# Engineering an Antibody Fv Against a Bacillaceae General Stress Protein

The target was a general stress protein from the Bacillaceae, or possibly one domain of it.

Target sequence: MAVIKELTTENEWNDMYRKSNEKKVYIFKHSTQCPISAEANEVYEKYVSNYTEDDAEFCLVKVIESRPVSNLIANDLEVTHHSPQLIIVEDESPSWCDTHRNITIESIKTALNEI

Starting Fv: VH: QVQLQQSGPGLVKPSGTLSLTCAVSGASIFKMADYSWVRQSPGRGLEWIGGIDIRGRPHYSPSLKSRVTMSVDQPKNQFSLHLTSVTAADTAVYYCARDLFGFDYWGQGTLVTVSS VL: DIQLTQSPSSLSVSVGDRVTITCRASQAMYFDHAWYQQKPGKAPKLLLYAFDNLQSGVPSRFSGSGSGTDFTLTISSLQPEDFATYYCQHEDLLHFFGGGTKVEIK

Modelled complex:
Amino acid sequence: MAVIKELTTENEWNDMYRKSNEKKVYIFKHSTQCPISAEANEVYEKYVSNYTEDDAEFCLVKVIESRPVSNLIANDLEVTHHSPQLIIVEDESPSWCDTHRNITIESIKTALNEI
Amino acid sequence: QVQLQQSGPGLVKPSGTLSLTCAVSGASIFKMADYSWVRQSPGRGLEWIGGIDIRGRPHYSPSLKSRVTMSVDQPKNQFSLHLTSVTAADTAVYYCARDLFGFDYWGQGTLVTVSS
Amino acid sequence: DIQLTQSPSSLSVSVGDRVTITCRASQAMYFDHAWYQQKPGKAPKLLLYAFDNLQSGVPSRFSGSGSGTDFTLTISSLQPEDFATYYCQHEDLLHFFGGGTKVEIK
Repeated sequence: MAVIKELTTENEWNDMYRKSNEKKVYIFKHSTQCPISAEANEVYEKYVSNYTEDDAEFCLVKVIESRPVSNLIANDLEVTHHSPQLIIVEDESPSWCDTHRNITIESIKTALNEI
Repeated sequence: QVQLQQSGPGLVKPSGTLSLTCAVSGASIFKMADYSWVRQSPGRGLEWIGGIDIRGRPHYSPSLKSRVTMSVDQPKNQFSLHLTSVTAADTAVYYCARDLFGFDYWGQGTLVTVSS
Repeated sequence: DIQLTQSPSSLSVSVGDRVTITCRASQAMYFDHAWYQQKPGKAPKLLLYAFDNLQSGVPSRFSGSGSGTDFTLTISSLQPEDFATYYCQHEDLLHFFGGGTKVEIK
């Protein structure tokens, strides 16, 4: 059963950034104060809890509490910051990204050709 | 280094269409950054017109949405603004901007005057 | 629709003064907040993003704070190059700007 790892340091992000050369790395940017972000977080947790393969890393960054990490991710990937935001990283590049209520089980599965 | 270069006419007749283009160099438009158009006039200050999000979907200011469209020319790495049925109230300096952490790169600005 | 009200609309200040500019949203915001500096004839320049994060190259005398509906920009000790107009912004998919605050030499 896959688990979500919270990134709280720049070194943890740097490790995942490098790991994206071997596995897909999912980065969920979460705003703990935002109802829309809470909805998206429930979607992300449900997707991850049903994930059975060993070919991905699932991460979360709290955009207020871990602002330096959130900023570094946006700078390294050159993806406009949003919260909530889900980014799939492959080979140190974003391969898919969406935000807000566009983060759904169906949109994630469509991005990965699972449906 | 990212640079935004604007082009388009600076004079538009009333009831006509204002059209501007922003050429981006130093980054690809579809590298999942947002891009926007903003205008500035003495009477209204800074006003966001609309933008294209990281998925290429347009979003428009509610006050302008009936008159505005935006388009992307991906091969040329350009995006454009079209504002129809212009009046003197649309006279402003128009900027394009990249939105990564906020609007971190801006075009040089184009003064567009609506006059007969 | 969200409206941002900046106050004051203008300030007359001296070099070395502490400057505080406020921005009030018409409703509570859960999205990011930014501040811009603009000098005549130039495009706005991003100072702060995500409430209190300094953009690269911005001096540490600039700081931001706030939550809910009330946000502030502070210049701890005004320098000659800080005379400009300042704008607040709420941003996400839609963007809203404040009316601006002109900071002038006394």

The site centred on a loop from Glu78 to His82 and a strand from Pro94 to Thr99, followed by His100 and Asn102. It also included a helical face bearing Arg67, Asn71, Ala74 and Asn75, and a patch from Gln33 to Pro35.

Binder residues are marked HC (heavy chain) or LC (light chain), and unmarked residues belong to the target. Numbering runs sequentially along each chain and follows no antibody scheme. All structures and binding outcomes here were computed, and none was measured. Each round modified the working design, the best-scoring sequence up to that point, and was compared with it.

## Contacts with the helix and loops

Round 1 changed LC Ala50 to Arg in CDR-L2, where the alanine rested against Arg67. Computed binding went down sharply, and the substitution was dropped. The model could not place the complex reliably, so any explanation is tentative, but a long cationic side chain beside a target arginine invites both crowding and repulsion.

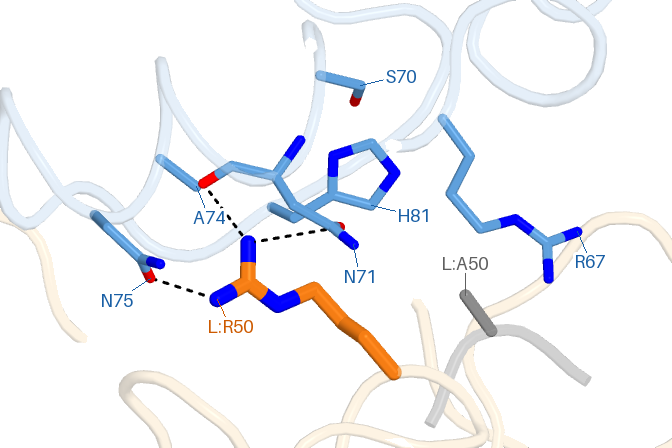
LC Ala50 to Arg near Arg67 and Asn71, with the old side chain gray, the new one orange and target residues blue. In every panel, a dashed line is a polar contact in that particular model; the text counts only contacts that most of the models share.

Round 2 combined HC Leu100 to Phe with LC Tyr30 to Phe. The CDR-H3 leucine lay against Glu78 and Val79 and shared a backbone hydrogen bond with His81, while the CDR-L1 tyrosine covered Gln33, Cys34 and Pro35. The pair scored far below the working design and was discarded. No trustworthy binding geometry emerged, and the effect of the added ring could not be separated from that of the lost hydroxyl.

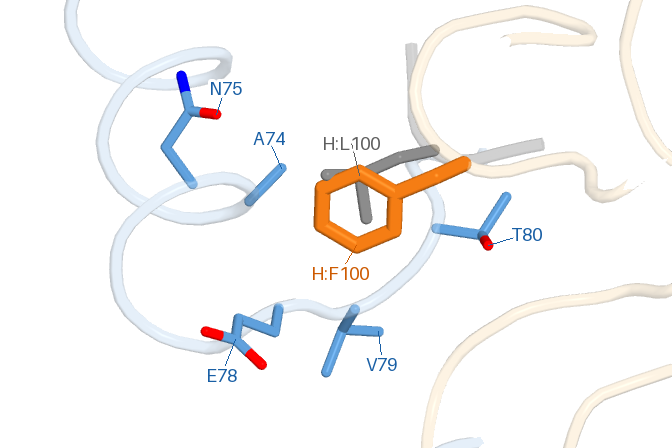
HC Leu100 to Phe beside Glu78, Val79 and Thr80.

## The central loop and its surroundings

Round 3 made two substitutions in CDR-H1, HC Met32 to Phe and HC Asp34 to Ala. The methionine contacted Val79, Pro94, Trp96 and Cys97, and the aspartate hydrogen-bonded to His82. Both formed backbone hydrogen bonds with Thr80. Computed binding went up, and this variant became the working design.

The phenylalanine retained the methionine's contacts and added Ser95. The alanine gave up the His82 bond but stayed against Thr80, and both backbone bonds survived. Elsewhere, HC Ile54 met His82, HC Asp99 packed against Thr80 and LC Phe31 reached Ile36. The ring may have filled a largely nonpolar surface better, or removing a charge may have eased burial. Neither substitution could be credited alone.

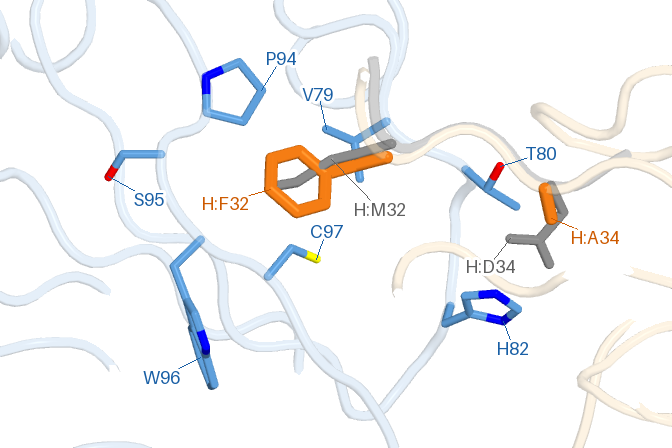
HC Met32 to Phe and HC Asp34 to Ala among Val79, Thr80, His82 and Pro94 to Cys97.

Round 4 changed LC Asp32 to Ser, at a CDR-L1 position that hydrogen-bonded to His81. The variant was inferior by the score and was set aside. Serine found no lasting partner, and packing was also lost at Thr80, Ile36 and Arg67. It was probably too short to replace the carboxylate's bond to the histidine.

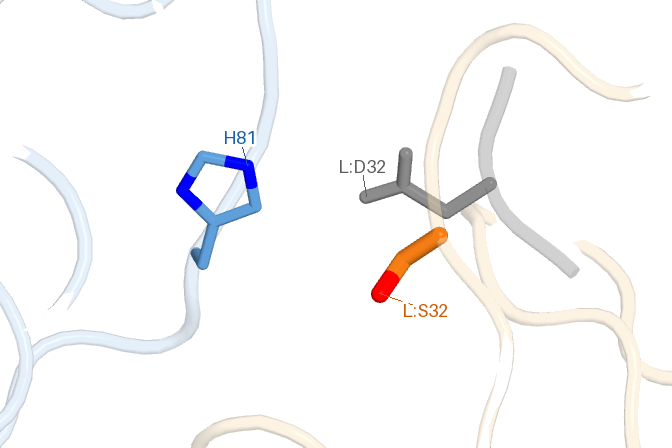
LC Asp32 to Ser opposite His81.

In round 5, the substitution was HC Ala33 to Gln. This CDR-H1 alanine only grazed Glu78 and Thr80. The new sequence scored above the working design and replaced it. Glutamine formed a hydrogen bond to the backbone of Glu78, although LC Phe31 left Ile36. Its length likely let it use a polar group that alanine could not engage.

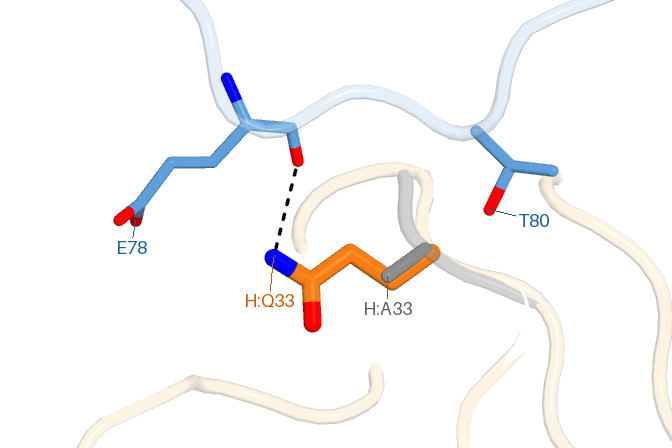
HC Ala33 to Gln beside Glu78 and Thr80.

## The strand and the Pro35 patch

Round 6 changed HC Arg55 to Lys in CDR-H2, where the arginine lay against Asp98. Computed binding was essentially unchanged, so arginine stayed. Lysine made the same contact, and LC Asp92 picked up a hydrogen bond to His82. Either long, positive side chain appeared to suit this spot beside an acid.

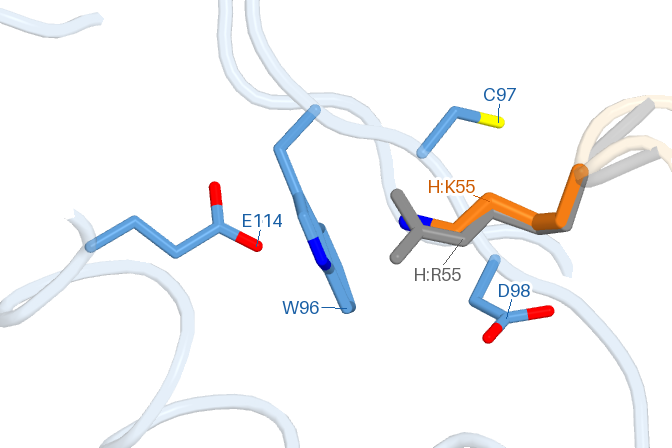
HC Arg55 to Lys near Trp96, Cys97 and Asp98.

Round 7 changed LC Tyr30 to Arg. In the working design, the tyrosine ring sat against Cys34 and Pro35. This variant scored below it and was not kept. Arginine made only glancing contact with the patch, and a hydrogen bond gained between LC Asp92 and His82 did not compensate. A flat ring probably matched these nonpolar residues better than a flexible, charged chain.

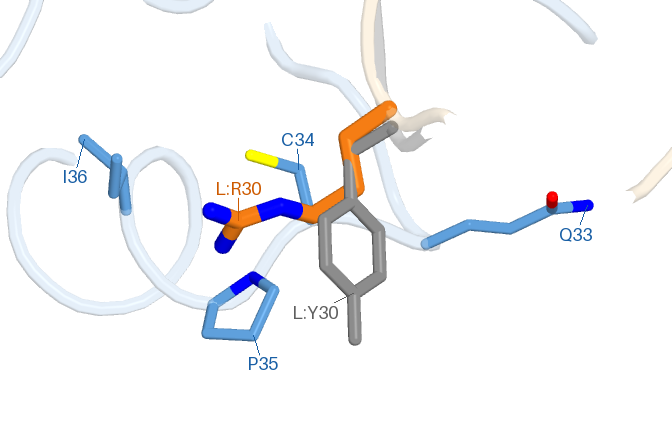
LC Tyr30 to Arg beside Gln33, Cys34, Pro35 and Ile36.

Round 8 changed HC Arg57 to Gln, at a CDR-H2 position that formed a salt bridge with Asp98. A large drop in computed binding ruled it out. The shorter, neutral glutamine held no persistent contact with the target, suggesting that the ion pair mattered.

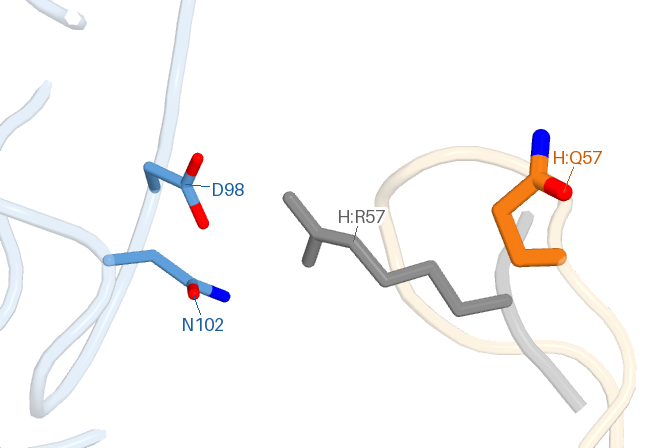
HC Arg57 to Gln near Asp98 and Asn102.

Round 9 paired HC Arg55 to Gly with HC Arg57 to Lys. The first arginine packed against Asp98, and the second made the salt bridge to it. The variant was far inferior by the score and was abandoned. Glycine lost touch with the target, lysine merely brushed Asn102, and HC Ile54 also came away from Asp98. Losing the hold on this aspartate was the likely cause, though this round could not divide the cost between the substitutions.

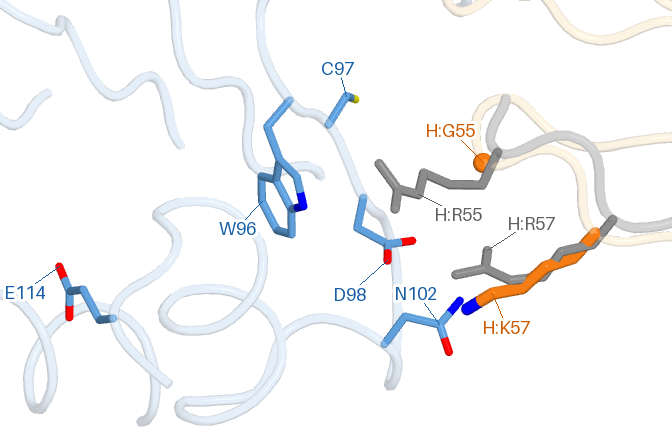
HC Arg55 to Gly and HC Arg57 to Lys around Cys97, Asp98 and Asn102.

## The helical face

Round 10 changed LC Asn53 to Ser in CDR-L2. The asparagine had hydrogen-bonded to Asn71 in the starting design, but by now it leaned against Arg67. Computed binding rose, and serine was carried forward. It formed a hydrogen bond to Asn71, while LC Asp92 gained one to His82. The compact hydroxyl may have been better placed than the amide to meet the helix.

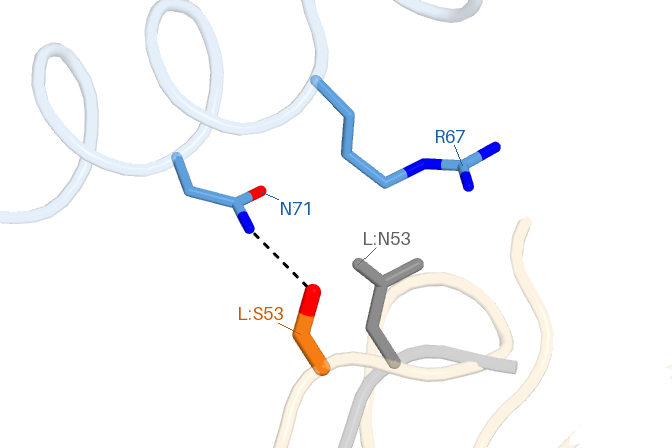
LC Asn53 to Ser near Arg67 and Asn71.

## Along the strand and central loop

Round 11 tested HC Arg57 to Lys by itself. The arginine was salt-bridged to Asp98 and also touched Asn102. Lysine scored far below it, and arginine was retained. The new side chain had no stable target contact. Among the surrounding shifts, HC Ile54 exchanged Asp98 for His82, and LC Asp92 lost its bond to His82. Positive charge alone was evidently insufficient, and the bridge probably depended on arginine's reach and broad guanidinium group. This substitution could by itself have accounted for round 9.

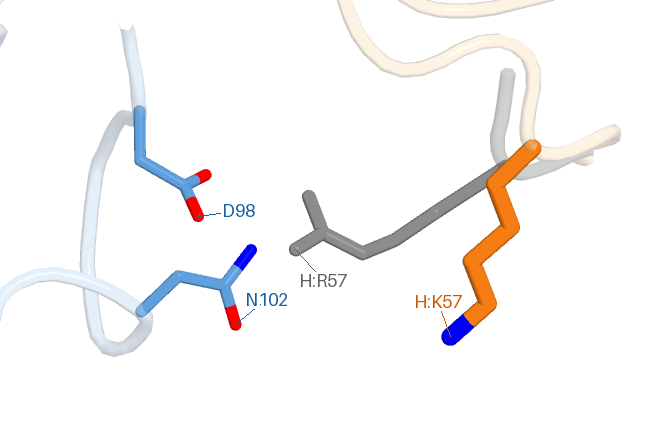
HC Arg57 to Lys near Asp98 and Asn102.

Round 12 changed HC Arg55 to His. In the current model, this arginine both packed against Asp98 and formed a salt bridge with it. Computed binding went down, leaving the working design in place. Histidine hydrogen-bonded to the backbone of Cys97 instead, and HC Ile54 lost contact with Thr80. A shorter, mostly neutral ring seemed a poorer partner for the aspartate than arginine or lysine.

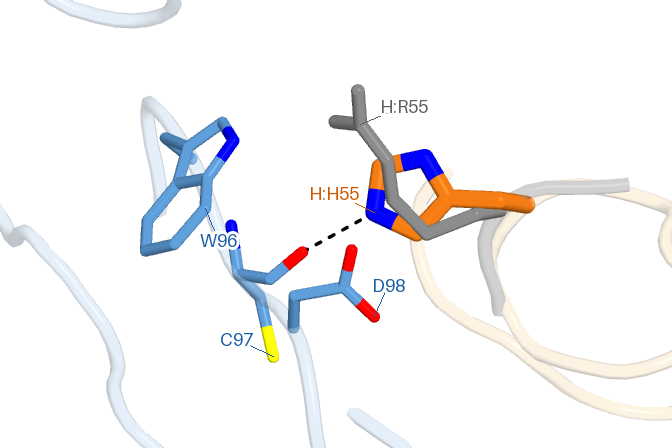
HC Arg55 to His beside Trp96, Cys97 and Asp98.

Round 13 changed HC Phe32 to Val. The ring spanned Val79 and the stretch from Pro94 to Cys97. Valine proved inferior by the score and was not adopted. It preserved the backbone bond to Thr80 and still touched Val79, Pro94 and Cys97, but it no longer reached Ser95 or Trp96. The position appeared to need size as well as hydrophobicity.

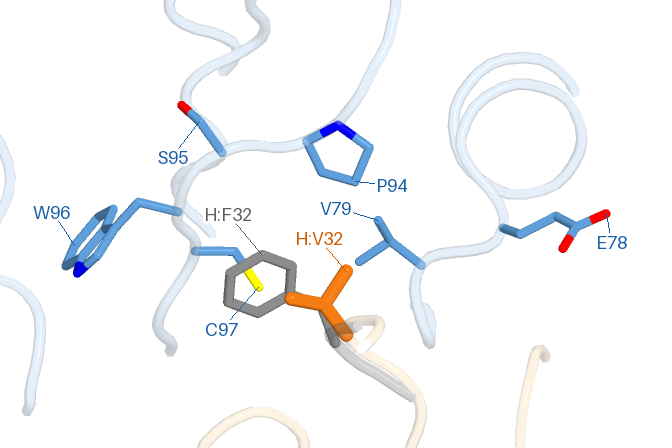
HC Phe32 to Val against Val79 and Pro94 to Cys97.

In round 14, the substitution was HC Gln33 to His, at the residue hydrogen-bonded to the Glu78 backbone. Computed binding fell steeply, so glutamine remained. Histidine nevertheless made the same bond. HC Ile54 shifted from Asp98 to His82, and LC Phe31 gained contacts with Cys34 and His100. The rigid ring may have nudged the Fv out of position, but the contacts did not explain so large a loss.

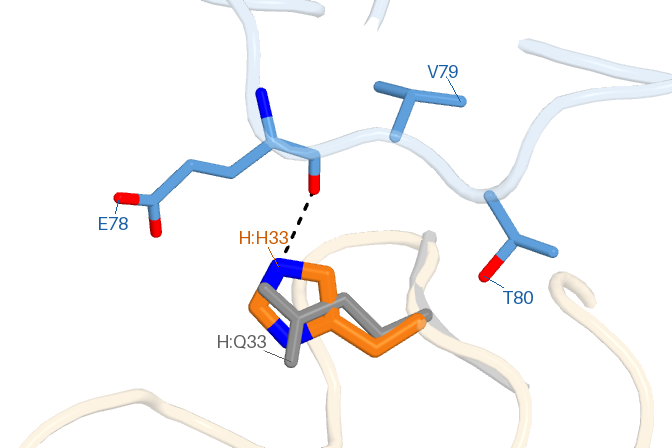
HC Gln33 to His beside Glu78, Val79 and Thr80.

## Around Asp98 and Asn71

Round 15 combined HC Arg57 to Lys with LC Tyr49 to Gln. The arginine engaged Asp98 and Asn102, whereas the tyrosine, a framework residue, only skimmed Asn71. The combination scored well below the working design, a large loss, and was dropped. Lysine again lacked a steady partner, and HC Ile54 left Asp98. Glutamine hydrogen-bonded to Asn71, but LC Ser53 lost its own bond there. Since the lysine had been very costly alone, the glutamine's effect remained unknown.

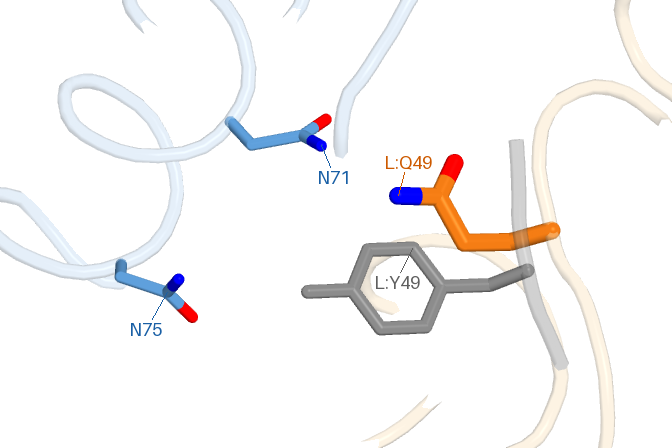
LC Tyr49 to Gln near Asn71 and Asn75.

Round 16 changed HC Arg55 to Tyr, again replacing a side chain that packed and paired with Asp98. The result was far inferior by the score and went no further. Tyrosine lay against Cys97 and Asp98 and hydrogen-bonded to their backbone. However, the neighbouring HC Arg57 lost its salt bridge, and HC Ile54 separated from Thr80 and Asp98. The bulky ring probably won its contacts at the expense of more valuable ones.

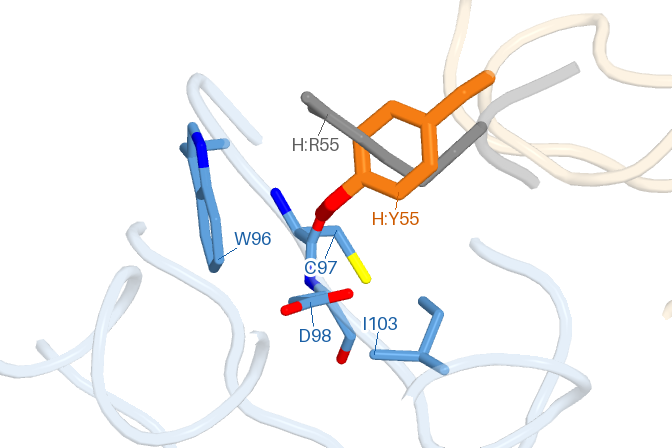
HC Arg55 to Tyr beside Trp96, Cys97 and Asp98.

## The CDR3 loops

Round 17 changed LC Leu93 to Val in CDR-L3, where leucine rested on His100. The two scored about level, and leucine stayed. Valine made only faint contact with His82 and His100, which suggested that close packing here contributed little.

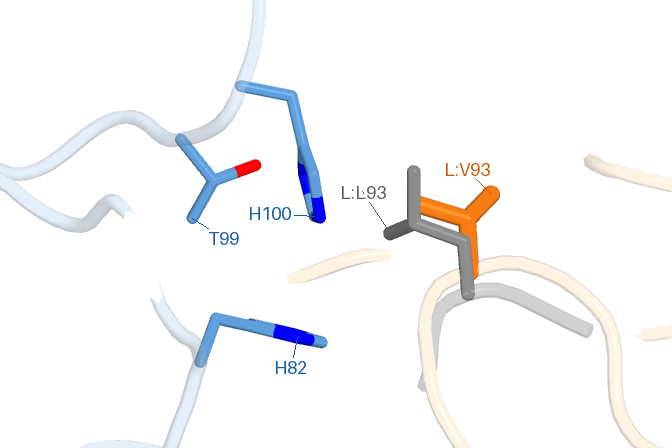
LC Leu93 to Val near His82, Thr99 and His100.

Round 18 changed HC Phe101 to Leu in CDR-H3. The phenylalanine contacted Asn71, Ala74 and His81. Computed binding went up, and the variant became the working design. Leucine kept the same partners, while HC Asp99 gained packing against Thr80 and LC Tyr49 against Asn71. The smaller side chain may have let its neighbours settle closer to the target.

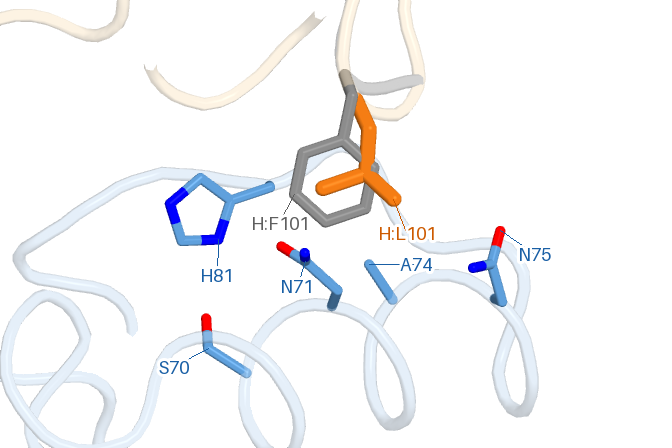
HC Phe101 to Leu near Asn71, Ala74 and His81.

## The resulting Fv

The design from round 18 was the best overall. It scored far above the starting Fv, and its interface was predicted with confidence. It carried HC Met32 to Phe, HC Ala33 to Gln, HC Asp34 to Ala, HC Phe101 to Leu and LC Asn53 to Ser.

Final Fv: VH: QVQLQQSGPGLVKPSGTLSLTCAVSGASIFKFQAYSWVRQSPGRGLEWIGGIDIRGRPHYSPSLKSRVTMSVDQPKNQFSLHLTSVTAADTAVYYCARDLLGFDYWGQGTLVTVSS VL: DIQLTQSPSSLSVSVGDRVTITCRASQAMYFDHAWYQQKPGKAPKLLLYAFDSLQSGVPSRFSGSGSGTDFTLTISSLQPEDFATYYCQHEDLLHFFGGGTKVEIK

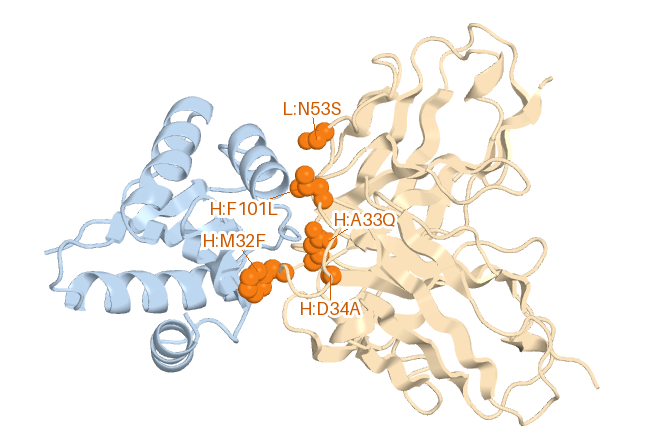
The final complex, with the target pale blue, the binder pale orange and side chains that differ from the start shown as orange spheres.

## What this target wants from a binder

At the strand, the predictions favored arginine at HC 57, salt-bridged to Asp98, and a long cation, arginine or lysine, at HC 55. They also favored a large hydrophobic side chain at HC 32, where phenylalanine covered Val79 and Pro94 to Cys97.

The central loop was held by backbone hydrogen bonds from HC Phe32, HC Ala34 and HC Asp99 to Thr80, and from HC Leu100 to His81. The predictions favored supporting these with glutamine at HC 33, reaching the Glu78 backbone, and aspartate at LC 32, meeting His81. Alanine at HC 34 was tested only together with HC Phe32.

Against the helix, the preferred side chains were modest in size: leucine at HC 101, serine at LC 53 and alanine at LC 50, with LC Asp52 pairing with Arg67 in the final model. Tyrosine at LC 30 suited the Pro35 patch, while LC 93 tolerated leucine or valine.

The predictions argued against lysine or glutamine at HC 57, rings at HC 55, histidine at HC 33, smaller residues at HC 32 or LC 32, and arginine at LC 30 or LC 50. Above all, they favored preserving the Asp98 salt bridge over adding new contacts beside it.